# Side-chain changes in a minibinder against a bacterial response regulator

The target is a bacterial response regulator.

Target sequence: MKKLVLVVEDYEDTRTFLKFMIEKFGYSVIEASGPYEAIDKAAEFLPDLILMDIGMPLLDGLSVTQLIKDKNTLRPTPVIAVTAFSDIKAEALKAGCSDVLYKPVNPDRLKEVLDQYLGVATAEN

Starting binder sequence: DEFEEDEDDDEETRRRKRIARRIMRHLEKEYRESLKKIDPDDEEKIREVKSIYEKQLEFVYEIFLN

Predicted starting complex, target first:
């Protein structure tokens, strides 16, 4: 069964590109275009990882992350922040993010991070 | 242009080409905005951002053209 990634991004073209990359890496994707949809879908579908594009300004995505992490069923779920700012990692971790990806998003780096937090799906005995 | 629509294309091919073109325009815009934030004399950072953009385009081709 494929691991499920929730992609949170308000801009359709960015969200679509992320979806197709993640699907090509072997993961299933659900999308959210805003903060309320993200919280609702995270609670409903219980994704294995949340990719949170927090853009600029950063604060709305970090606030959504805190709200998601306040839910017991979602507290262990890794949240990966995507951001243009290199000096925000400490704030992202404080909000409950597990890691940070920097824009522009390198597809190789995205795959590495997803595999790290979801485990390599093709690693069988 | 590998994503330009051809009258002989079926509907699924035309849809995929439209999506790819939209994504490529977005990636170019993001690339141009990224370059504006970099010191023009910082050649290493410029080269890094360009390399990522080129990888992104390669991924668009891999996903949408086969």
């Amino acid at each position: 069964m494929k691991k499920l990634v929730l992609v949170v991004e308000d801009y359709e073209d960015t969200r679509t590109f992320l979806k197709f990359m993640i699907e090509k890496f072997g993961y299933s994707v659900i999308e959210a275009s805003g903060p309320y949809e993200a919280i609702d879908k995270a609670a409903e579908f219980l994704p294995d990882l949340i990719l949170m594009d927090i853009g600029m300004p950063l604060l709305d995505g970090l606030s959504v992350t805190q709200l998601i992490k306040d839910k017991n069923t979602l507290r262990p779920t890794p949240v990966i922040a995507v951001t243009a700012f290199s000096d925000i990692k400490a704030e992202a971790l404080k909000a409950g993010c597990s890691d940070v990806l920097y824009k522009p998003v390198n597809p190789d780096r995205l795959k590495e991070v997803l595999d790290q937090y979801l485990g390599v799906a093709t690693a069988e005995n | 242009d590998e994503f330009e629509e051809d009258e002989d294309d079926d509907e699924e091919t035309r849809r995929r080409k439209r999506i790819a073109r939209r994504i490529m325009r977005h990636l170019e815009k993001e690339y141009r905005e990224s370059l504006k934030k970099i010191d023009p004399d910082d050649e290493e950072k410029i080269r890094e951002v360009k390399s990522i953009y080129e990888k992104q385009l390669e991924f668009v081709y891999e996903i949408f053209l086969n």

All structures and all gains or losses in binding are computed predictions, and none has been checked by experiment.

## 1. Ser34 to Ala

Binder Ser34, in helix 1, only grazes target Pro104. Replacing it with Ala leaves predicted binding essentially unchanged, so the starting design remains the reference, the best design so far and the basis of the next variant. Ala34 is just as peripheral, which suggests that the hydroxyl contributes little.

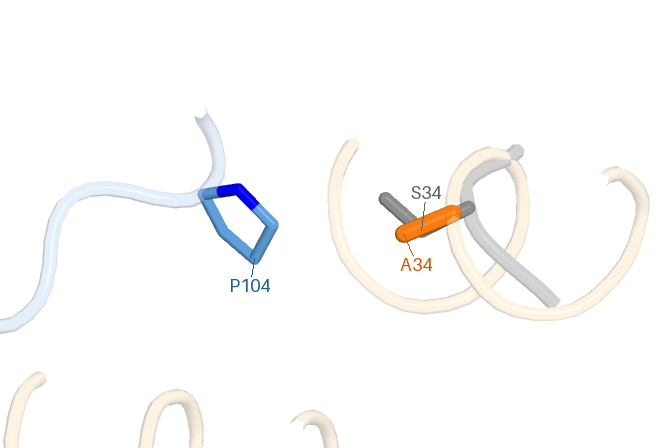
Ser34 to Ala beside target Pro104, with the old side chain gray, the new one orange and the target blue. Dashes in these pictures mark polar contacts in a single prediction; a bond that most other predictions lack is treated as absent in the text.

## 2. Leu27 to Arg and Lys55 to Met

Binder Leu27, in helix 1, rests against target Phe17, while Lys55, in helix 2, touches target Pro107 and forms a salt bridge with Asp108. With Arg and Met in their places, the variant is predicted to bind worse. Arg27 still meets Phe17 and adds a hydrogen bond to target Thr14; Met55 keeps only the Pro107 contact. A charge beside the nonpolar ring may be costly, but the two effects cannot be separated.

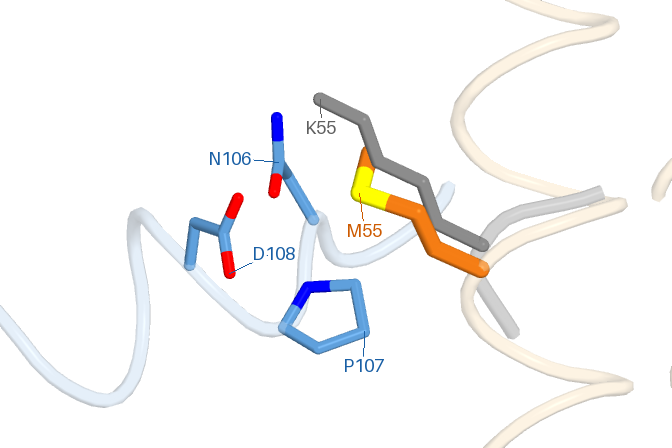
Lys55 to Met, with target Asn106, Pro107 and Asp108.

## 3. His26 to Lys and Val49 to Glu

In helix 1, binder His26 lies against target Asp13 and Thr14 and hydrogen-bonds to the latter. Val49, in helix 2, touches target Pro104. Changing them to Lys and Glu greatly reduces predicted binding. Lys26 hardly reaches Thr14, and Glu49 sets a carboxylate near the nonpolar proline ring. Either could be responsible, and new contacts from binder Ile23 to target Asp13 and binder Ile63 to target Phe17 do not compensate.

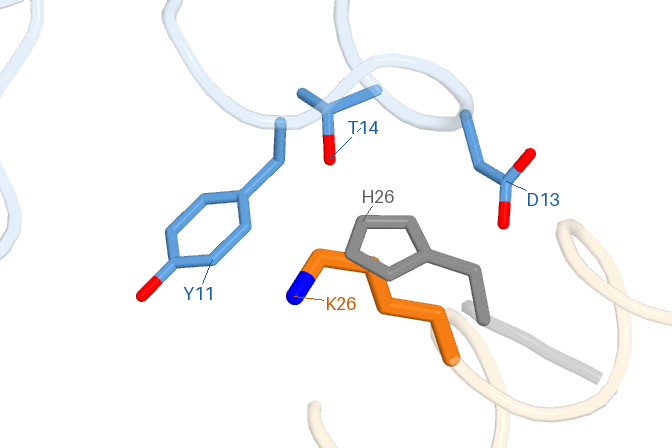
His26 to Lys, with target Tyr11, Asp13 and Thr14.

## 4. Ile23 to Ser

Binder Ile23, in helix 1, leans on target Phe17. The Ser variant comes out behind in the prediction. Ser23 has no lasting contact with the target, probably because it is too short and polar to cover the aromatic ring.

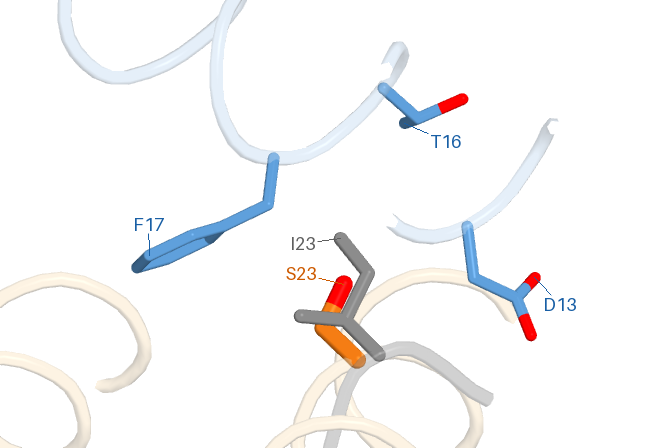
Ile23 to Ser, with target Asp13, Thr16 and Phe17.

## 5. Arg22 to Lys and His26 to Trp

Binder Arg22, in helix 1, forms salt bridges with target Glu12 and Asp13, one turn from the contacts of binder His26 with Asp13 and Thr14. With Lys at 22 and Trp at 26, predicted binding is reduced. Yet Lys22 keeps both salt bridges, and Trp26 retains the histidine's contacts, hydrogen bond included, while adding target Tyr11. The contacts do not explain the loss.

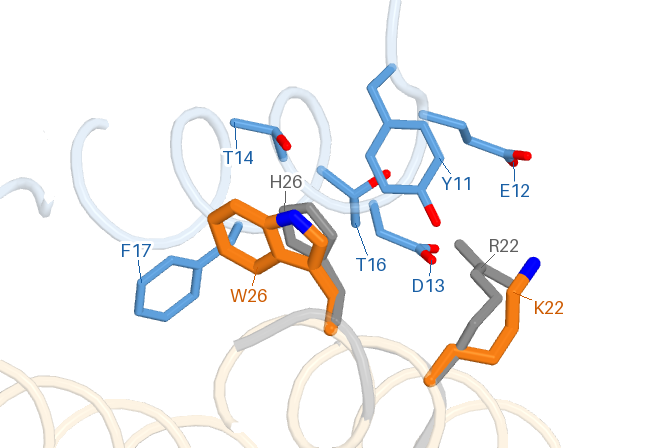
His26 to Trp and Arg22 to Lys, with target Tyr11, Glu12, Asp13, Thr14, Thr16 and Phe17.

## 6. Ile52 to Phe and Phe64 to Leu

Both positions lie in helix 2, where binder Ile52 fits against the target loop at Pro104 and Asn106, and Phe64 meets target Phe20. The variant with Phe52 and Leu64 is predicted to bind far worse. No reliable bound arrangement emerges, so its contacts are unknown. A ring at 52 might crowd the loop, or the smaller residue at 64 might cover Phe20 poorly.

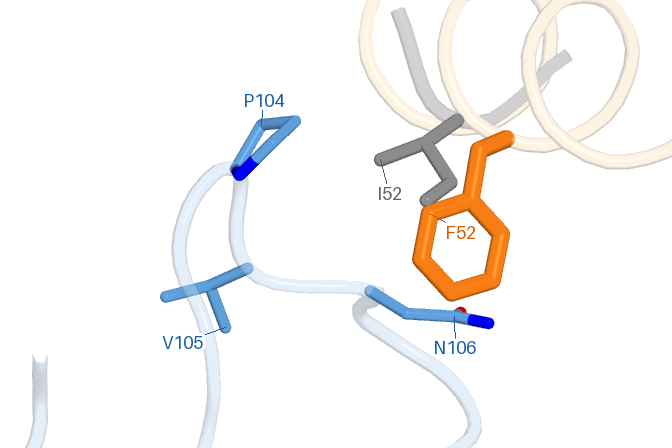
Ile52 to Phe, with target Pro104, Val105 and Asn106.

## 7. Arg22 to Gly and Ile52 to Met

Here Gly replaces binder Arg22, the partner of target Glu12 and Asp13, and Met replaces Ile52, next to target Pro104 and Asn106. Predicted binding falls sharply, and the binder cannot be placed with confidence. Glycine cannot form the salt bridges and tends to destabilize helices, while methionine lacks the branched shape of isoleucine. Either change may account for the result.

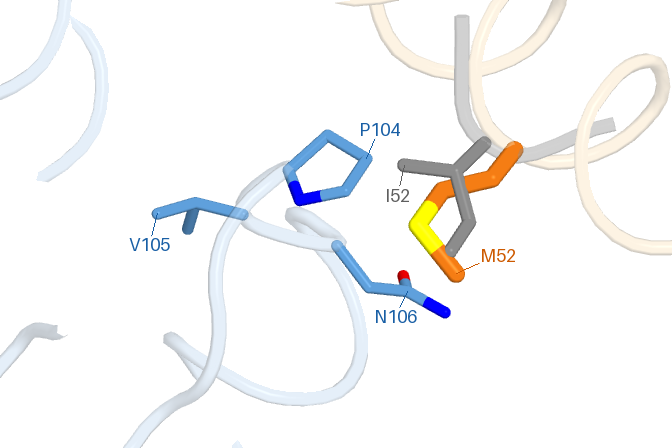
Ile52 to Met, with target Pro104, Val105 and Asn106.

## 8. Ile63 to Val and Phe64 to Ser

Near the end of helix 2, binder Ile63 and Phe64 both contact target Phe20. Shrinking them to Val and Ser gives a variant that is predicted to bind worse. Val63 stays on Phe20, but Ser64 loses steady contact. Elsewhere, binder Phe59 gains Phe20 and loses target Pro107, and binder Ile23 picks up target Thr16. Thinner nonpolar cover over Phe20 is a plausible cause.

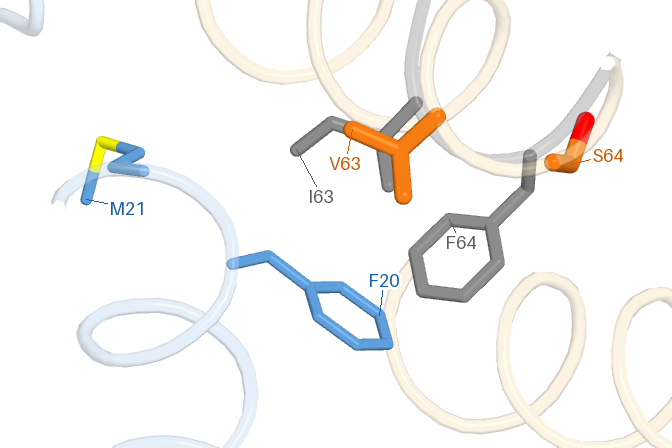
Ile63 to Val and Phe64 to Ser, with target Phe20 and Met21.

## 9. Gln56 to Phe and Phe59 to Ala

Binder Gln56, in helix 2, touches target Phe17 and Pro107 and hydrogen-bonds to the backbone of Val105. A turn later, binder Phe59 spans target Phe17, Met21, Lys24, Phe25 and Pro107. With Phe56 and Ala59, the variant comes out far behind in the prediction and has no dependable binding geometry. Phenylalanine cannot make the glutamine's hydrogen bond, and alanine is probably too small for the broad nonpolar patch.

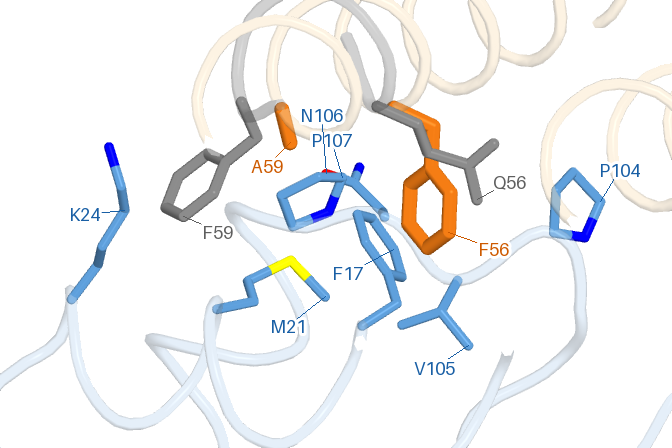
Gln56 to Phe and Phe59 to Ala, with target Phe17, Met21, Lys24 and Pro104 through Pro107.

## 10. His26 to Arg

Arg replaces binder His26, which contacts target Asp13 and Thr14 and hydrogen-bonds to Thr14. Predicted binding is improved, and this variant becomes the reference. Arg26 preserves the hydrogen bond and lies against target Tyr11 and Asp13. Binder Glu30 also gains a hydrogen bond to Thr14, and binder Ile23 reaches target Thr16.

The long side chain and its guanidinium group may suit this polar, acidic edge. Neither positive charge nor reaching Tyr11 seems a complete explanation, since the Lys26 and Trp26 variants fell behind, although each carried a second change.

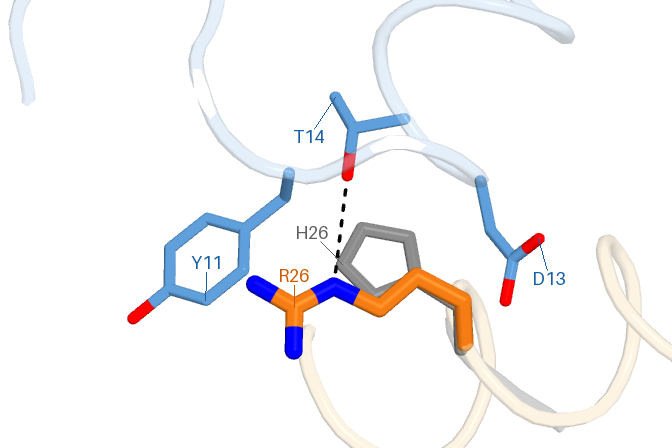
His26 to Arg, with target Tyr11, Asp13 and Thr14.

## 11. Ile63 to Pro

Binder Ile63 sits against target Phe20. With Pro here, the design is predicted to bind much worse than the Arg26 reference. Pro63 makes no stable contact, binder Phe64 also leaves Phe20, and binder Phe59 loses target Phe17. Binder Ile19 and Ile23 now touch Phe20, and Ile23 also meets target Asp13. Proline lacks the backbone NH needed for helical hydrogen bonding, so it probably distorts the end of helix 2 and shifts the interface.

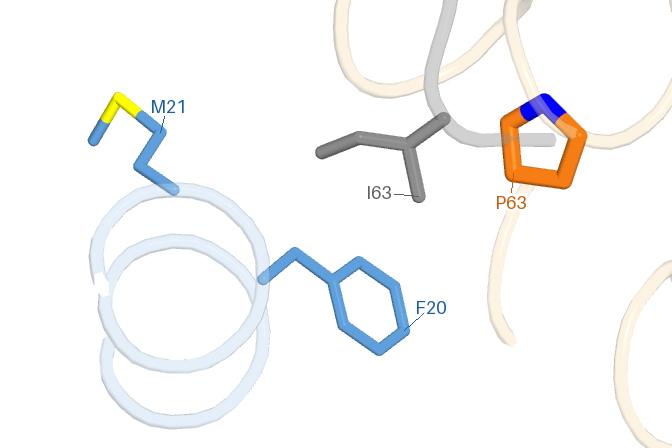
Ile63 to Pro, with target Phe20 and Met21.

## 12. Leu27 to Tyr

Binder Leu27, one of the residues around target Phe17, becomes Tyr. Predicted binding is strongly reduced, and no trustworthy complex is obtained. The space beside Phe17 may be too tight for a rigid ring with a polar tip, a reading consistent with the loss seen in the variant carrying the long, charged Arg27.

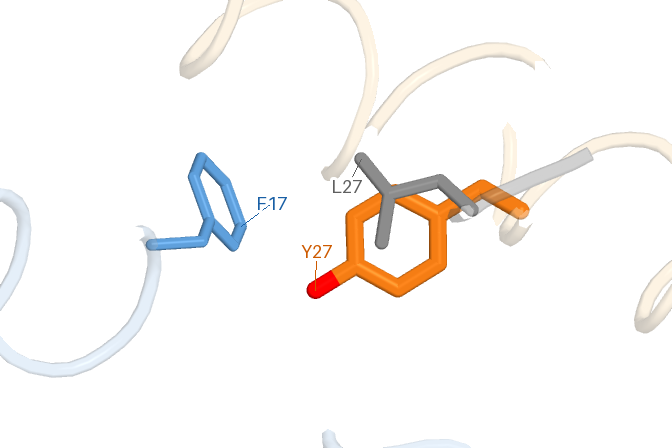
Leu27 to Tyr, beside target Phe17.

## 13. Arg22 to Asn and Gln56 to Phe

Binder Arg22, which pairs with target Glu12 and Asp13, changes to Asn, and Gln56, which bonds to the backbone of target Val105, changes to Phe. The variant lands far behind in the prediction, with its position on the target unresolved. Neither replacement can reproduce the original polar interaction. Both Phe56 variants fare badly, as do both with an uncharged residue at 22, but none isolates either position.

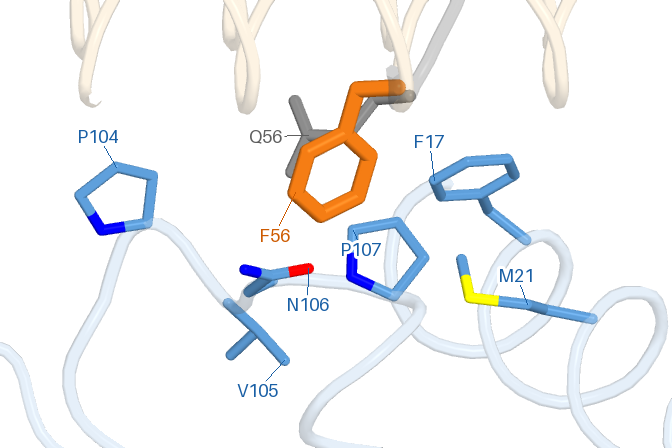
Gln56 to Phe, with target Phe17, Met21 and Pro104 through Pro107.

## 14. Glu62 to Met

Binder Glu62, in helix 2, lies along target Lys24 and forms a salt bridge with it. Changing it to Met makes no clear difference to predicted binding, and the reference keeps Glu. Met62 still touches Lys24, without the charge pairing. The bridge may be worth little, as is common near solvent, or nonpolar contact may make up for it.

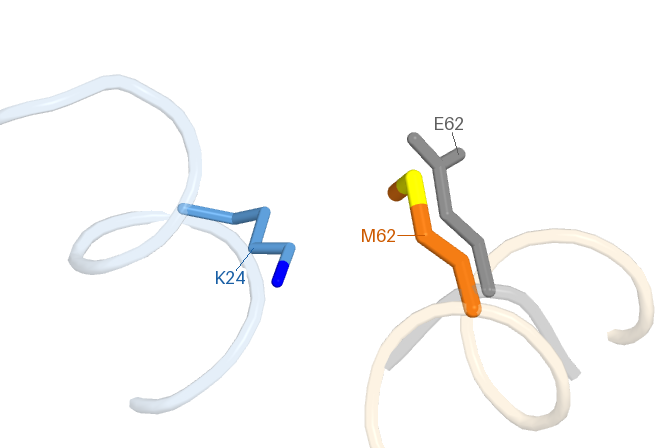
Glu62 to Met, beside target Lys24.

## 15. Lys55 to Leu and Phe59 to Met

In the current reference, binder Lys55 touches target Pro107 but no longer shows its salt bridge to Asp108. Binder Phe59 covers target Phe17, Met21, Lys24, Phe25 and Pro107. With Leu55 and Met59, the variant is predicted to bind better and becomes the reference, retaining Arg26.

Leu55 stays against Pro107, and Met59 keeps every partner except that proline. Leucine may match the proline ring better than lysine does, and flexible methionine may settle more easily among the aromatic residues. Neither change can be credited alone.

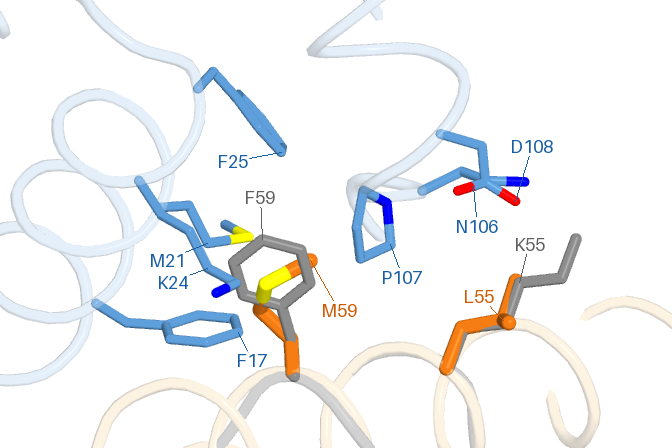
Phe59 to Met and Lys55 to Leu, with target Phe17, Met21, Lys24, Phe25 and Asn106 through Asp108.

## 16. Ile52 to Leu and Met59 to Lys

Leu replaces binder Ile52, beside target Pro104 and Asn106, and Lys replaces Met59, amid target Phe17, Met21, Lys24 and Phe25. Predicted binding drops steeply, leaving no credible model of the complex. Lys59 would bring a positive charge into a largely nonpolar patch next to another lysine. Leu52 may also contribute, since all three variants lacking Ile52 fare very poorly, though always with a second change.

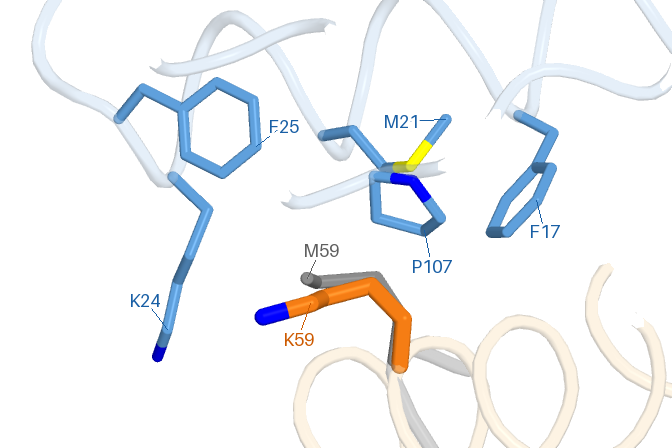
Met59 to Lys, with target Phe17, Met21, Lys24, Phe25 and Pro107.

## 17. Arg26 to Ala and Leu27 to Ile

Binder Arg26 contacts target Tyr11 and Asp13 and hydrogen-bonds to Thr14, while Leu27 touches target Phe17. With Ala26 and Ile27, the variant is about level in the prediction, so neither change is carried forward. Ala26 only brushes Tyr11 and Asp13, and Ile27 maintains the Phe17 contact. Binder Glu30 trades its hydrogen bond to Thr14 for contact with target Pro104. The Thr14 hydrogen bonds thus appear dispensable in this setting, although Ile27 or the new Glu30 contact could be offsetting a loss.

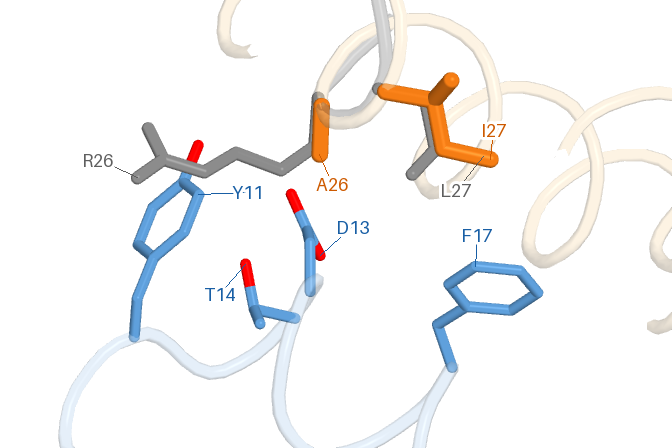
Arg26 to Ala and Leu27 to Ile, with target Tyr11, Asp13, Thr14 and Phe17.

## The final design

The best design is variant 15, which carries His26 to Arg, Lys55 to Leu and Phe59 to Met. It is predicted to bind far better than the starting design, and its interface is modelled with confidence.

Final binder sequence: DEFEEDEDDDEETRRRKRIARRIMRRLEKEYRESLKKIDPDDEEKIREVKSIYELQLEMVYEIFLN

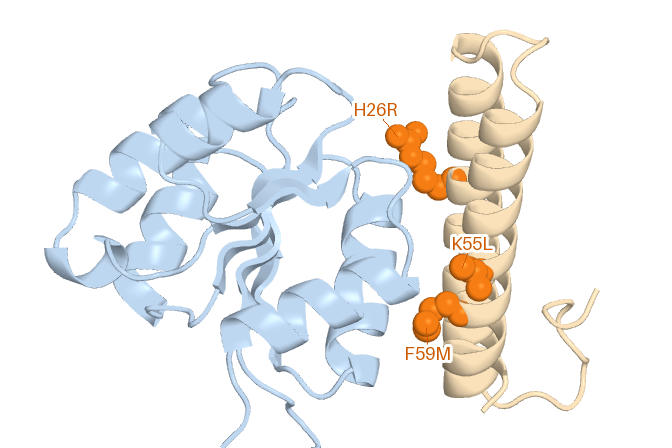
The final complex, with the target pale blue, the binder pale orange and the side chains that differ from the start as orange spheres.

## What the predictions favor

The predictions favor nonpolar cover of the target helix bearing Phe17, Phe20, Met21 and Phe25. Binder Ile23, Leu27, Gln56, Met59 and Val60 surround Phe17, with Leu or Ile suiting position 27. Met59 also reaches Met21 and Phe25, while Ile63 and Phe64 cover Phe20. Along the target's Pro104 to Pro107 stretch, the preferred binder residues are aliphatic Val49, Ile52 and Leu55, with Gln56 hydrogen-bonding to the Val105 backbone.

At the target's acidic edge, the predictions favor binder Arg22 against Glu12 and Asp13, and Arg over His at 26, although Ala26 is tolerated alongside Ile27. Binder Ser34 and the Glu62 salt bridge appear to matter little.

The clearest changes to avoid, each predicted to weaken binding on its own, are Ser at 23, Tyr at 27 and Pro at 63. Paired changes also argue, less certainly, against new charges at 27, 49 or 59, small residues at 59 or 64, removing the charge at 22, and replacing Ile52 or Gln56.